Scientist: The target is a zinc ribbon domain-containing protein from Chlamydiota, possibly just one domain of it.

Target sequence: MIALNRYDWKQIRLIEKKLILFENKKIGLFDLITDLDGLLNTLETVADSWKDNFRSGINSLEIIYDSIEDGSISKWRGNFEEDLHKSVLKLKKMVMLLLEEYLKISDSNVSEVAIEGDSKWFICPNCNDAWESMSSSAMIVCPKCERVCHNPRARGK

Starting 63-residue minibinder: MEKFKNKEEAEKAIDRLIEEARNPDLTKKEKYKIYKQMYAIAKAYGIDYKYIYPFWYETFFLN

This is the structural model for those sequences.
Amino acid sequence: MIALNRYDWKQIRLIEKKLILFENKKIGLFDLITDLDGLLNTLETVADSWKDNFRSGINSLEIIYDSIEDGSISKWRGNFEEDLHKSVLKLKKMVMLLLEEYLKISDSNVSEVAIEGDSKWFICPNCNDAWESMSSSAMIVCPKCERVCHNPRARGK
Amino acid sequence: MEKFKNKEEAEKAIDRLIEEARNPDLTKKEKYKIYKQMYAIAKAYGIDYKYIYPFWYETFFLN
Repeated sequence: MIALNRYDWKQIRLIEKKLILFENKKIGLFDLITDLDGLLNTLETVADSWKDNFRSGINSLEIIYDSIEDGSISKWRGNFEEDLHKSVLKLKKMVMLLLEEYLKISDSNVSEVAIEGDSKWFICPNCNDAWESMSSSAMIVCPKCERVCHNPRARGK
Repeated sequence: MEKFKNKEEAEKAIDRLIEEARNPDLTKKEKYKIYKQMYAIAKAYGIDYKYIYPFWYETFFLN
């Protein structure tokens, strides 16, 4: 129930990035485990129940890693790949849900004015994405993060 | 886990573990086991993770 502060938001996005790098075979399992453990330990405001569940997932990865090193399952069971995939997927789902909750809880739907770049450009005050639009509507929506913003060009004079 | 008299002695124990883990002959896996000991001591004695963070960052995250 505690909202993410800006720092924890960045740390959770780094966790997501490490999981994706692992799935894309850019880092190994041990490096994933050590990176996730340290990043998890930096979190300041994330609920303890979420952190405990996430650590349980890291522990599952550690068990798989130790079993591979031990040789006890690598030759014998083709399904250690399935167990590994399921554990990573569980962690990704936890991260995605937390990031989605942050976006919904941040008061992102109304009230901030989009930043005017030049005559056709808007800049999202939430995520800094820039997009081209000639819209004259009172409200505009960032195409990247879906934040609803006031249109700086809509007020007639 | 070894018992310490107070937080200050626990901090000294973490310092010794950090020094032990800087041994260049240790594998990354061996350093991770020592890191887990550091974390366990810090948690037990209310020592902020920021005390360990520089070691973790330099040892695992950068390299």

Where is the site?

Colleague: On a mostly helical surface, where the target's hydrophobic Phe30, Ile33 and Leu39 lie among polar residues such as Lys18, Thr34, Asp35, Asp37 and Glu62. The binder faces it with its second and third helices and its tail. All structures and binding effects here are computed by a model, not measured.

Scientist: Each candidate alters the parent, the best design so far. What do binder substitutions Y49F and F61I do?

Colleague: They are expected to hurt. On helix 3, Phe49 keeps tyrosine's packing against target Asn41 and Thr42. In the tail, however, Phe61 rests on target Lys18, Asp35 and Leu39, whereas Ile61 only grazes Asp35, suggesting it lacks the reach.

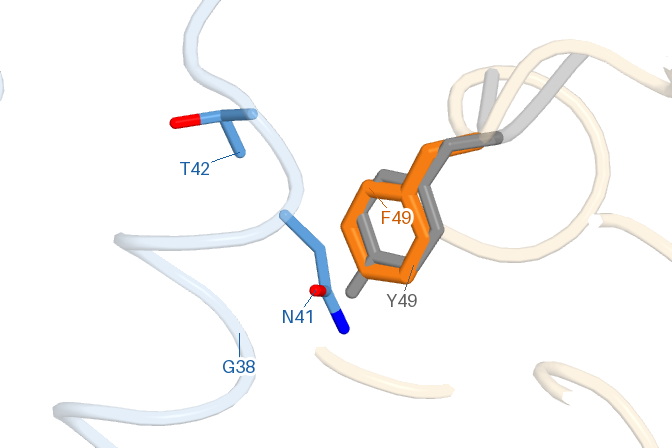
Y49F by target Gly38, Asn41 and Thr42, with the old side chain gray, the new orange and target residues blue. Here and below, any dashes link polar atoms that lie close in one sampled model; only those that persist from model to model count as bonds in the text.

Scientist: How about K28L, F60I and F61L?

Colleague: That candidate ranks far lower, and the model cannot place it confidently. The parent's Lys28, on helix 2, forms a salt bridge with target Asp31, which leucine cannot do. Both phenylalanine rings go too, including Phe60 against target Thr34, so blame is hard to assign.

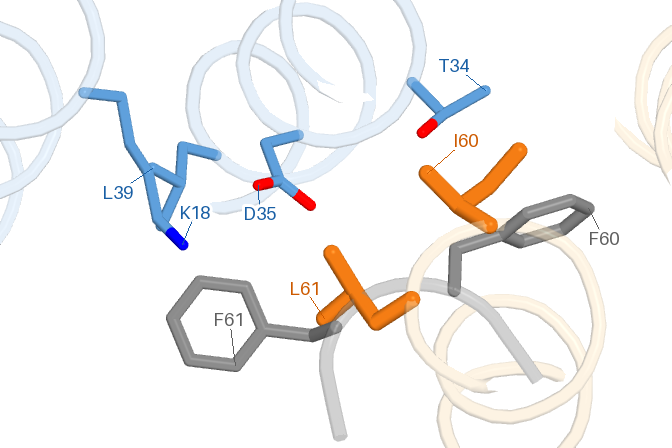
F61L and F60I overlaid on the parent's pose, near target Lys18, Thr34, Asp35 and Leu39.

Scientist: And K29V, Y32S, Y49L and W56K?

Colleague: They are expected to hurt badly, leaving no reliable pose. In the parent, Lys29 pairs with target Asp66, Tyr32 covers target Phe30, Ile33 and Thr34, and Trp56 lies over target Asp35, Gly38 and Leu39. Losing a charge pair and three rings probably strips away too much.

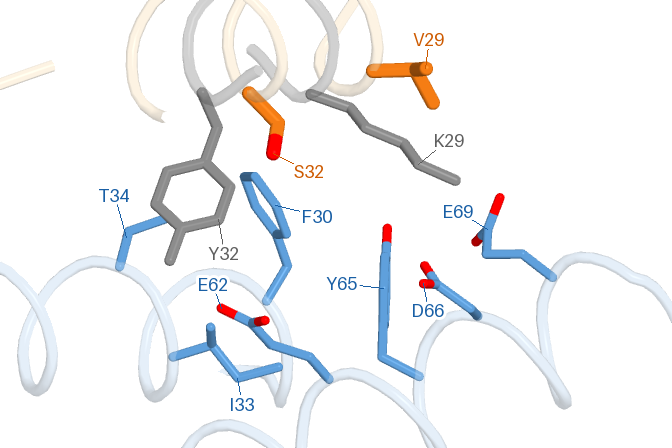
Y32S and K29V on the parent's pose, near target Phe30, Ile33, Glu62 and Asp66.

Scientist: What about Y39F with F60Y?

Colleague: The pair ranks much lower, without a dependable placement. Binder Tyr39 gives up the hydroxyl that hydrogen-bonds to target Asn41, while position 60 gains one near target Thr34. Either could matter.

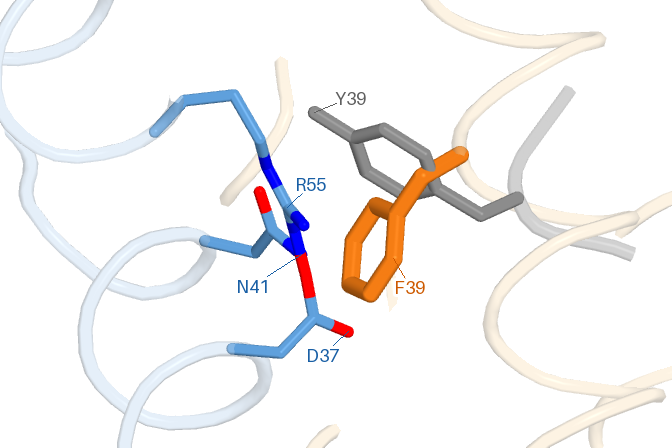
Y39F beside target Asp37, Asn41 and Arg55.

Scientist: Suppose we take K28M, Y32H, Y49L and Y53F.

Colleague: These are expected to hurt greatly, and the pose is uncertain. Methionine cannot pair with target Asp31, and histidine offers less surface than Tyr32, which also hydrogen-bonds to target Glu62. Both binder tyrosines against target Thr42 change as well, so no single cause stands out.

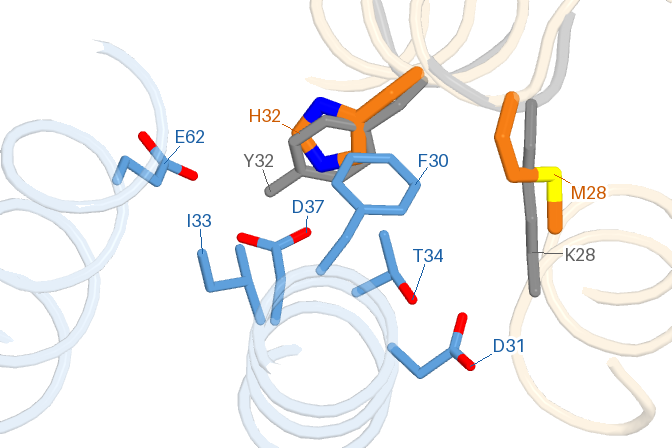
Y32H and K28M superimposed on the parent's pose, by target Phe30, Asp31 and Glu62.

Scientist: Where do Y39F and F61Y land?

Colleague: They rank about level with the parent, which stays. Binder Phe39 loses the hydrogen bond but still leans on target Asn41, and Tyr61 keeps phenylalanine's contacts. That hydrogen bond looks dispensable, hinting that F60Y was the earlier problem.

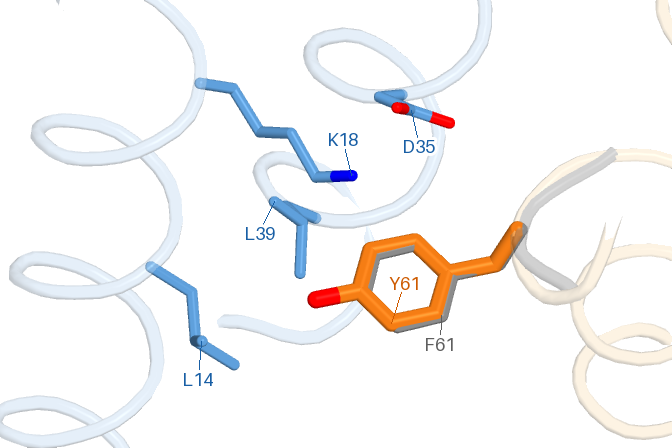
F61Y among target Leu14, Lys18, Asp35 and Leu39.

Scientist: What comes of Y35K and F60G?

Colleague: A far lower rank, with no trustworthy pose. Binder Tyr35 hydrogen-bonds to target Asp37 and Asn41, an arrangement lysine may not reproduce. Glycine removes the side chain against target Thr34 and may also loosen helix 3.

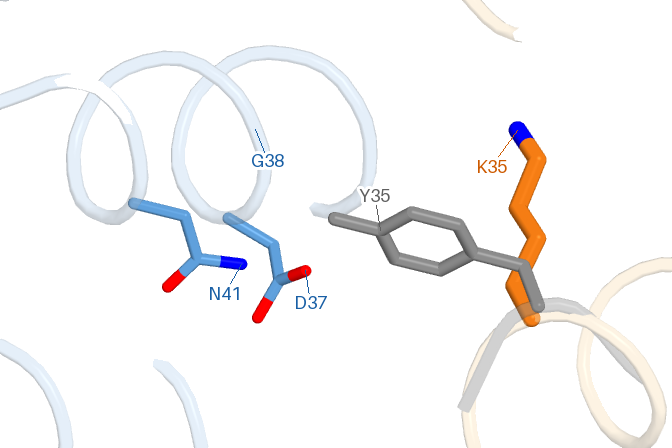
Y35K placed on the parent's pose, near target Asp37, Gly38 and Asn41.

Scientist: And Y49F together with F61W?

Colleague: This candidate ranks higher and becomes the parent. Phe49 keeps its packing, Trp61 meets target Lys18, Asp35 and Leu39, and binder Tyr39 gains packing and a hydrogen bond with target Arg55. Only position 61 differs from the first candidate, so tryptophan outranks isoleucine there, plausibly because its broad ring covers the patch.

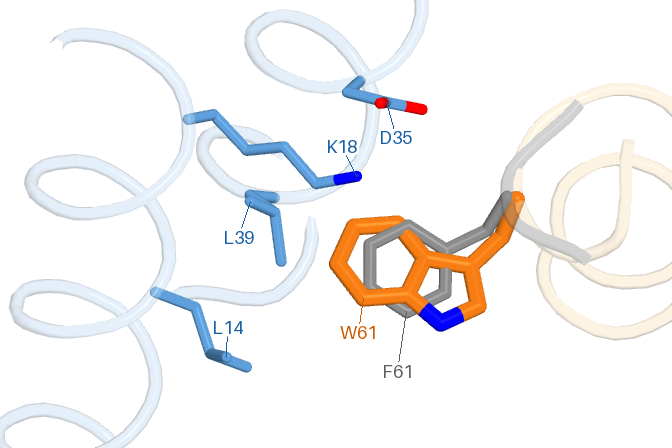
F61W among target Leu14, Lys18, Asp35 and Leu39.

Scientist: How do Y32W, Y39K, L62S and N63H fare?

Colleague: They are expected to help, and all four carry forward. Trp32 retains tyrosine's contacts and also reaches target Asp37. Lys39 trades target Asn41 and Arg55 for a salt bridge with Asp37. Where Leu62 had no lasting contact, Ser62 hydrogen-bonds to target Lys18 and Asp35, while His63 only brushes Lys18. The added polar pairings suit this charged surface, though no substitution earns the credit alone.

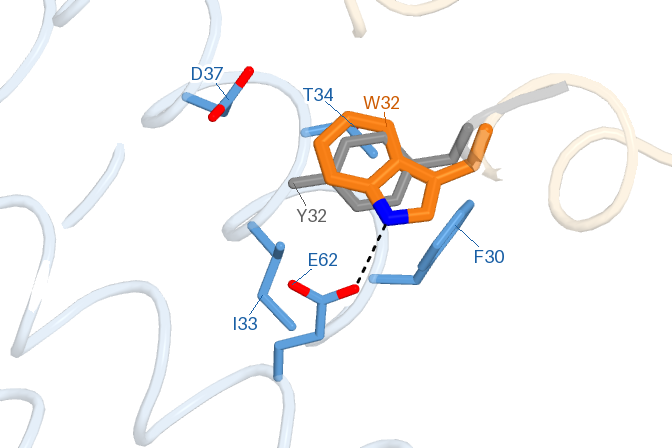
Y32W against target Phe30, Ile33, Thr34, Asp37 and Glu62.

Scientist: What if we make F49Y, F60L, W61F and S62L?

Colleague: The candidate ranks far lower and has no convincing placement. Leucine lacks the hydroxyl that Ser62 offers target Lys18 and Asp35, and the side chains at 60 and 61 shrink. Three substitutions restore starting residues, which casts some suspicion on the newcomer, Leu60.

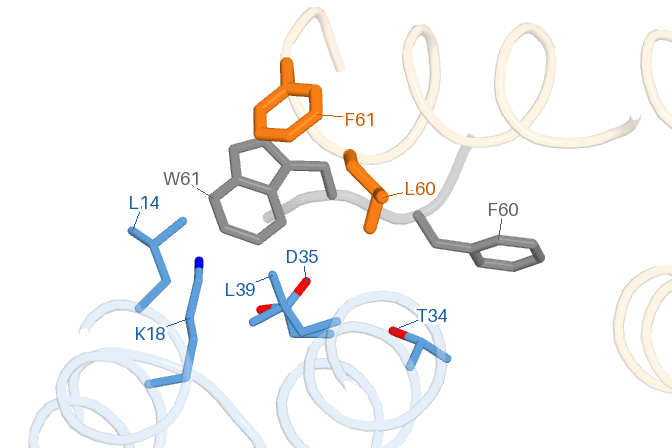
W61F and F60L laid over the parent's pose, near target Lys18, Thr34, Asp35 and Leu39.

Scientist: What about K28N, F49D and F60S?

Colleague: They are expected to hurt severely, with the pose unresolved. Asparagine lacks the charge for target Asp31, and serine offers little against target Thr34. Aspartate replaces a ring lying on target Gly38, Asn41 and Thr42, where shielding a charge from water could be costly.

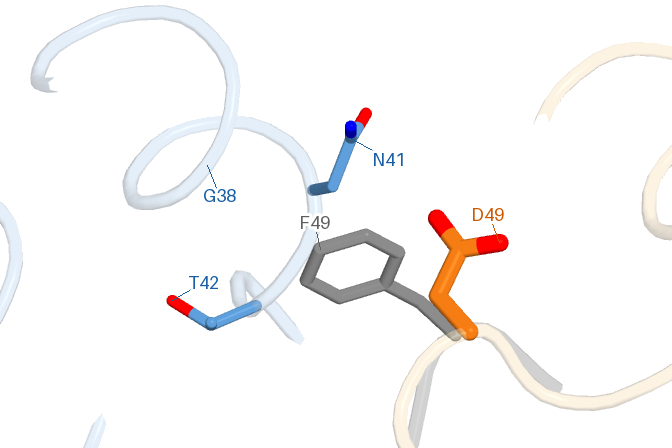
F49D on the parent's pose, by target Gly38, Asn41 and Thr42.

Scientist: And E30Q with Y57K?

Colleague: These rank much lower, with no reliable pose. Neither binder Glu30 nor Tyr57 touches the target consistently, so contacts don't explain it. They might support the binder's own fold.

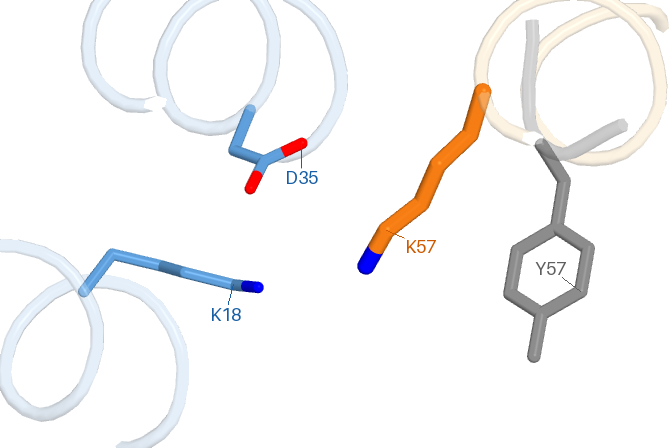
Y57K shown with target Lys18 and Asp35.

Scientist: How do K29N, F49H and W61D compare?

Colleague: They rank far below the parent and cannot be placed with confidence. Binder Lys29 now pairs with target Glu69, a salt bridge asparagine cannot make. Histidine makes position 49 more polar, and Asp61 swaps a large ring for a negative charge that target Asp35 may repel.

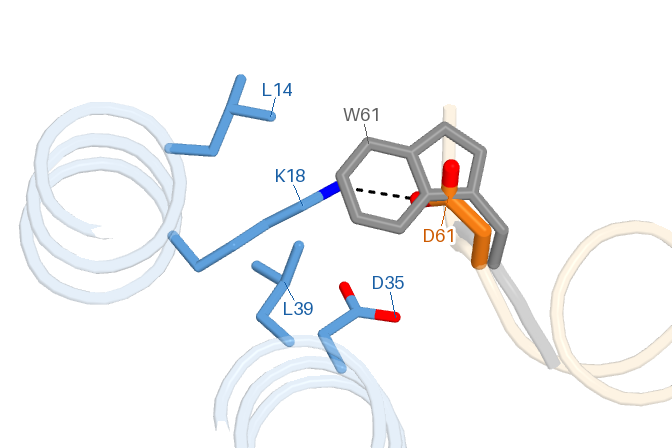
W61D near target Leu14, Lys18, Asp35 and Leu39.

Scientist: What happens with W32K and F60M?

Colleague: The pair is expected to hurt a great deal, and the pose is in doubt. Lysine might suit the nearby acids, but it lacks the flat face Trp32 presents to target Phe30 and Ile33. Methionine also replaces the ring on target Thr34, so the effects are entangled.

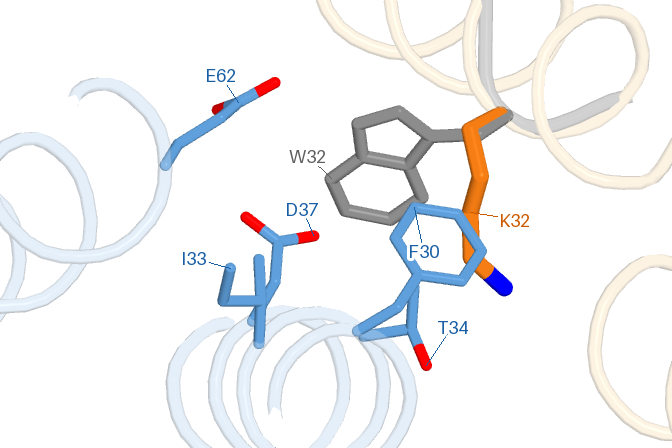
W32K overlaid on the parent's pose, near target Phe30, Ile33, Asp37 and Glu62.

Scientist: And K29L plus F60L?

Colleague: Together they rank far lower, without a credible pose. Leu29 cannot form the salt bridge to target Glu69, and branched Leu60 may fit poorly against target Thr34.

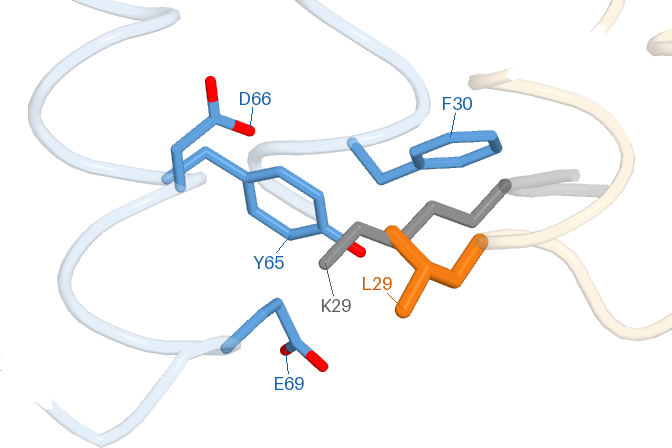
K29L near target Phe30, Tyr65, Asp66 and Glu69.

Scientist: What do A42L, D48S and F60M do?

Colleague: They are expected to help, giving a new parent. Binder positions 42 and 48 make no lasting target contact before or after. Met60 keeps the packing on target Thr34 and adds a backbone hydrogen bond to it. Binder Lys28 also gains a hydrogen bond to Thr34, and Trp32 now presses against target Glu62. Flexible methionine may allow a closer fit, though the other two could contribute indirectly. This also points toward W32K as the trouble in its pairing with F60M.

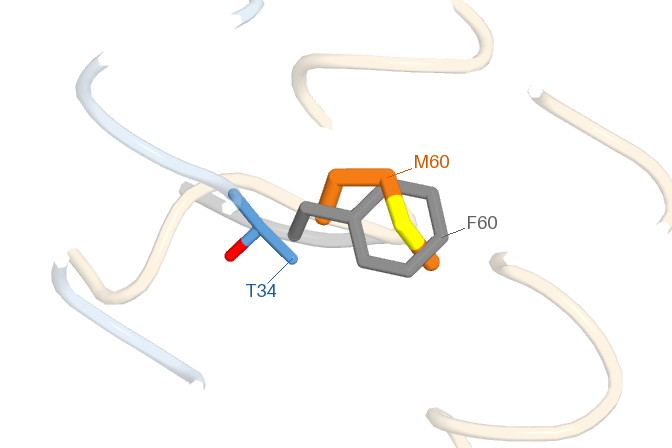
F60M against target Thr34.

Scientist: Which design is best overall?

Colleague: That one. It ranks far higher than the start, with a confidently predicted interface, and carries Y32W, Y39K, A42L, D48S, Y49F, F60M, F61W, L62S and N63H.

Final sequence: MEKFKNKEEAEKAIDRLIEEARNPDLTKKEKWKIYKQMKAILKAYGISFKYIYPFWYETMWSH

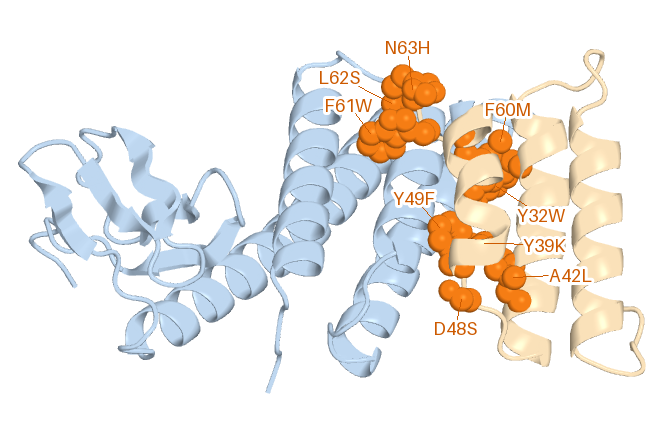
The final complex, target pale blue and binder pale orange, with side chains that differ from the start as orange spheres.

Scientist: So what does this target want from a binder?

Colleague: The predictions favor aromatic packing bordered by polar partners. Binder Trp32 covers target Phe30 and Ile33, Trp56 and Trp61 lie over target Asp35 and Leu39, and Phe49 and Tyr53 meet target Thr42. Binder lysines 28, 29, 36 and 39 pair with target Asp31, Glu69, Glu62 and Asp37 respectively, although Lys39 also sits near the like-charged target Arg55. Binder Tyr35 supplies a hydrogen bond to target Asp37, and Ser62 to target Lys18 and Asp35.

Position 60, against target Thr34, appears to need methionine or phenylalanine, as every candidate with anything else there ranks far lower. The predictions also argue against swapping the main rings for small or charged side chains, neutralizing Lys28 or Lys29, or assuming that residues without target contacts are free to change. Since the substitutions come in groups, these preferences are inferences about individual positions.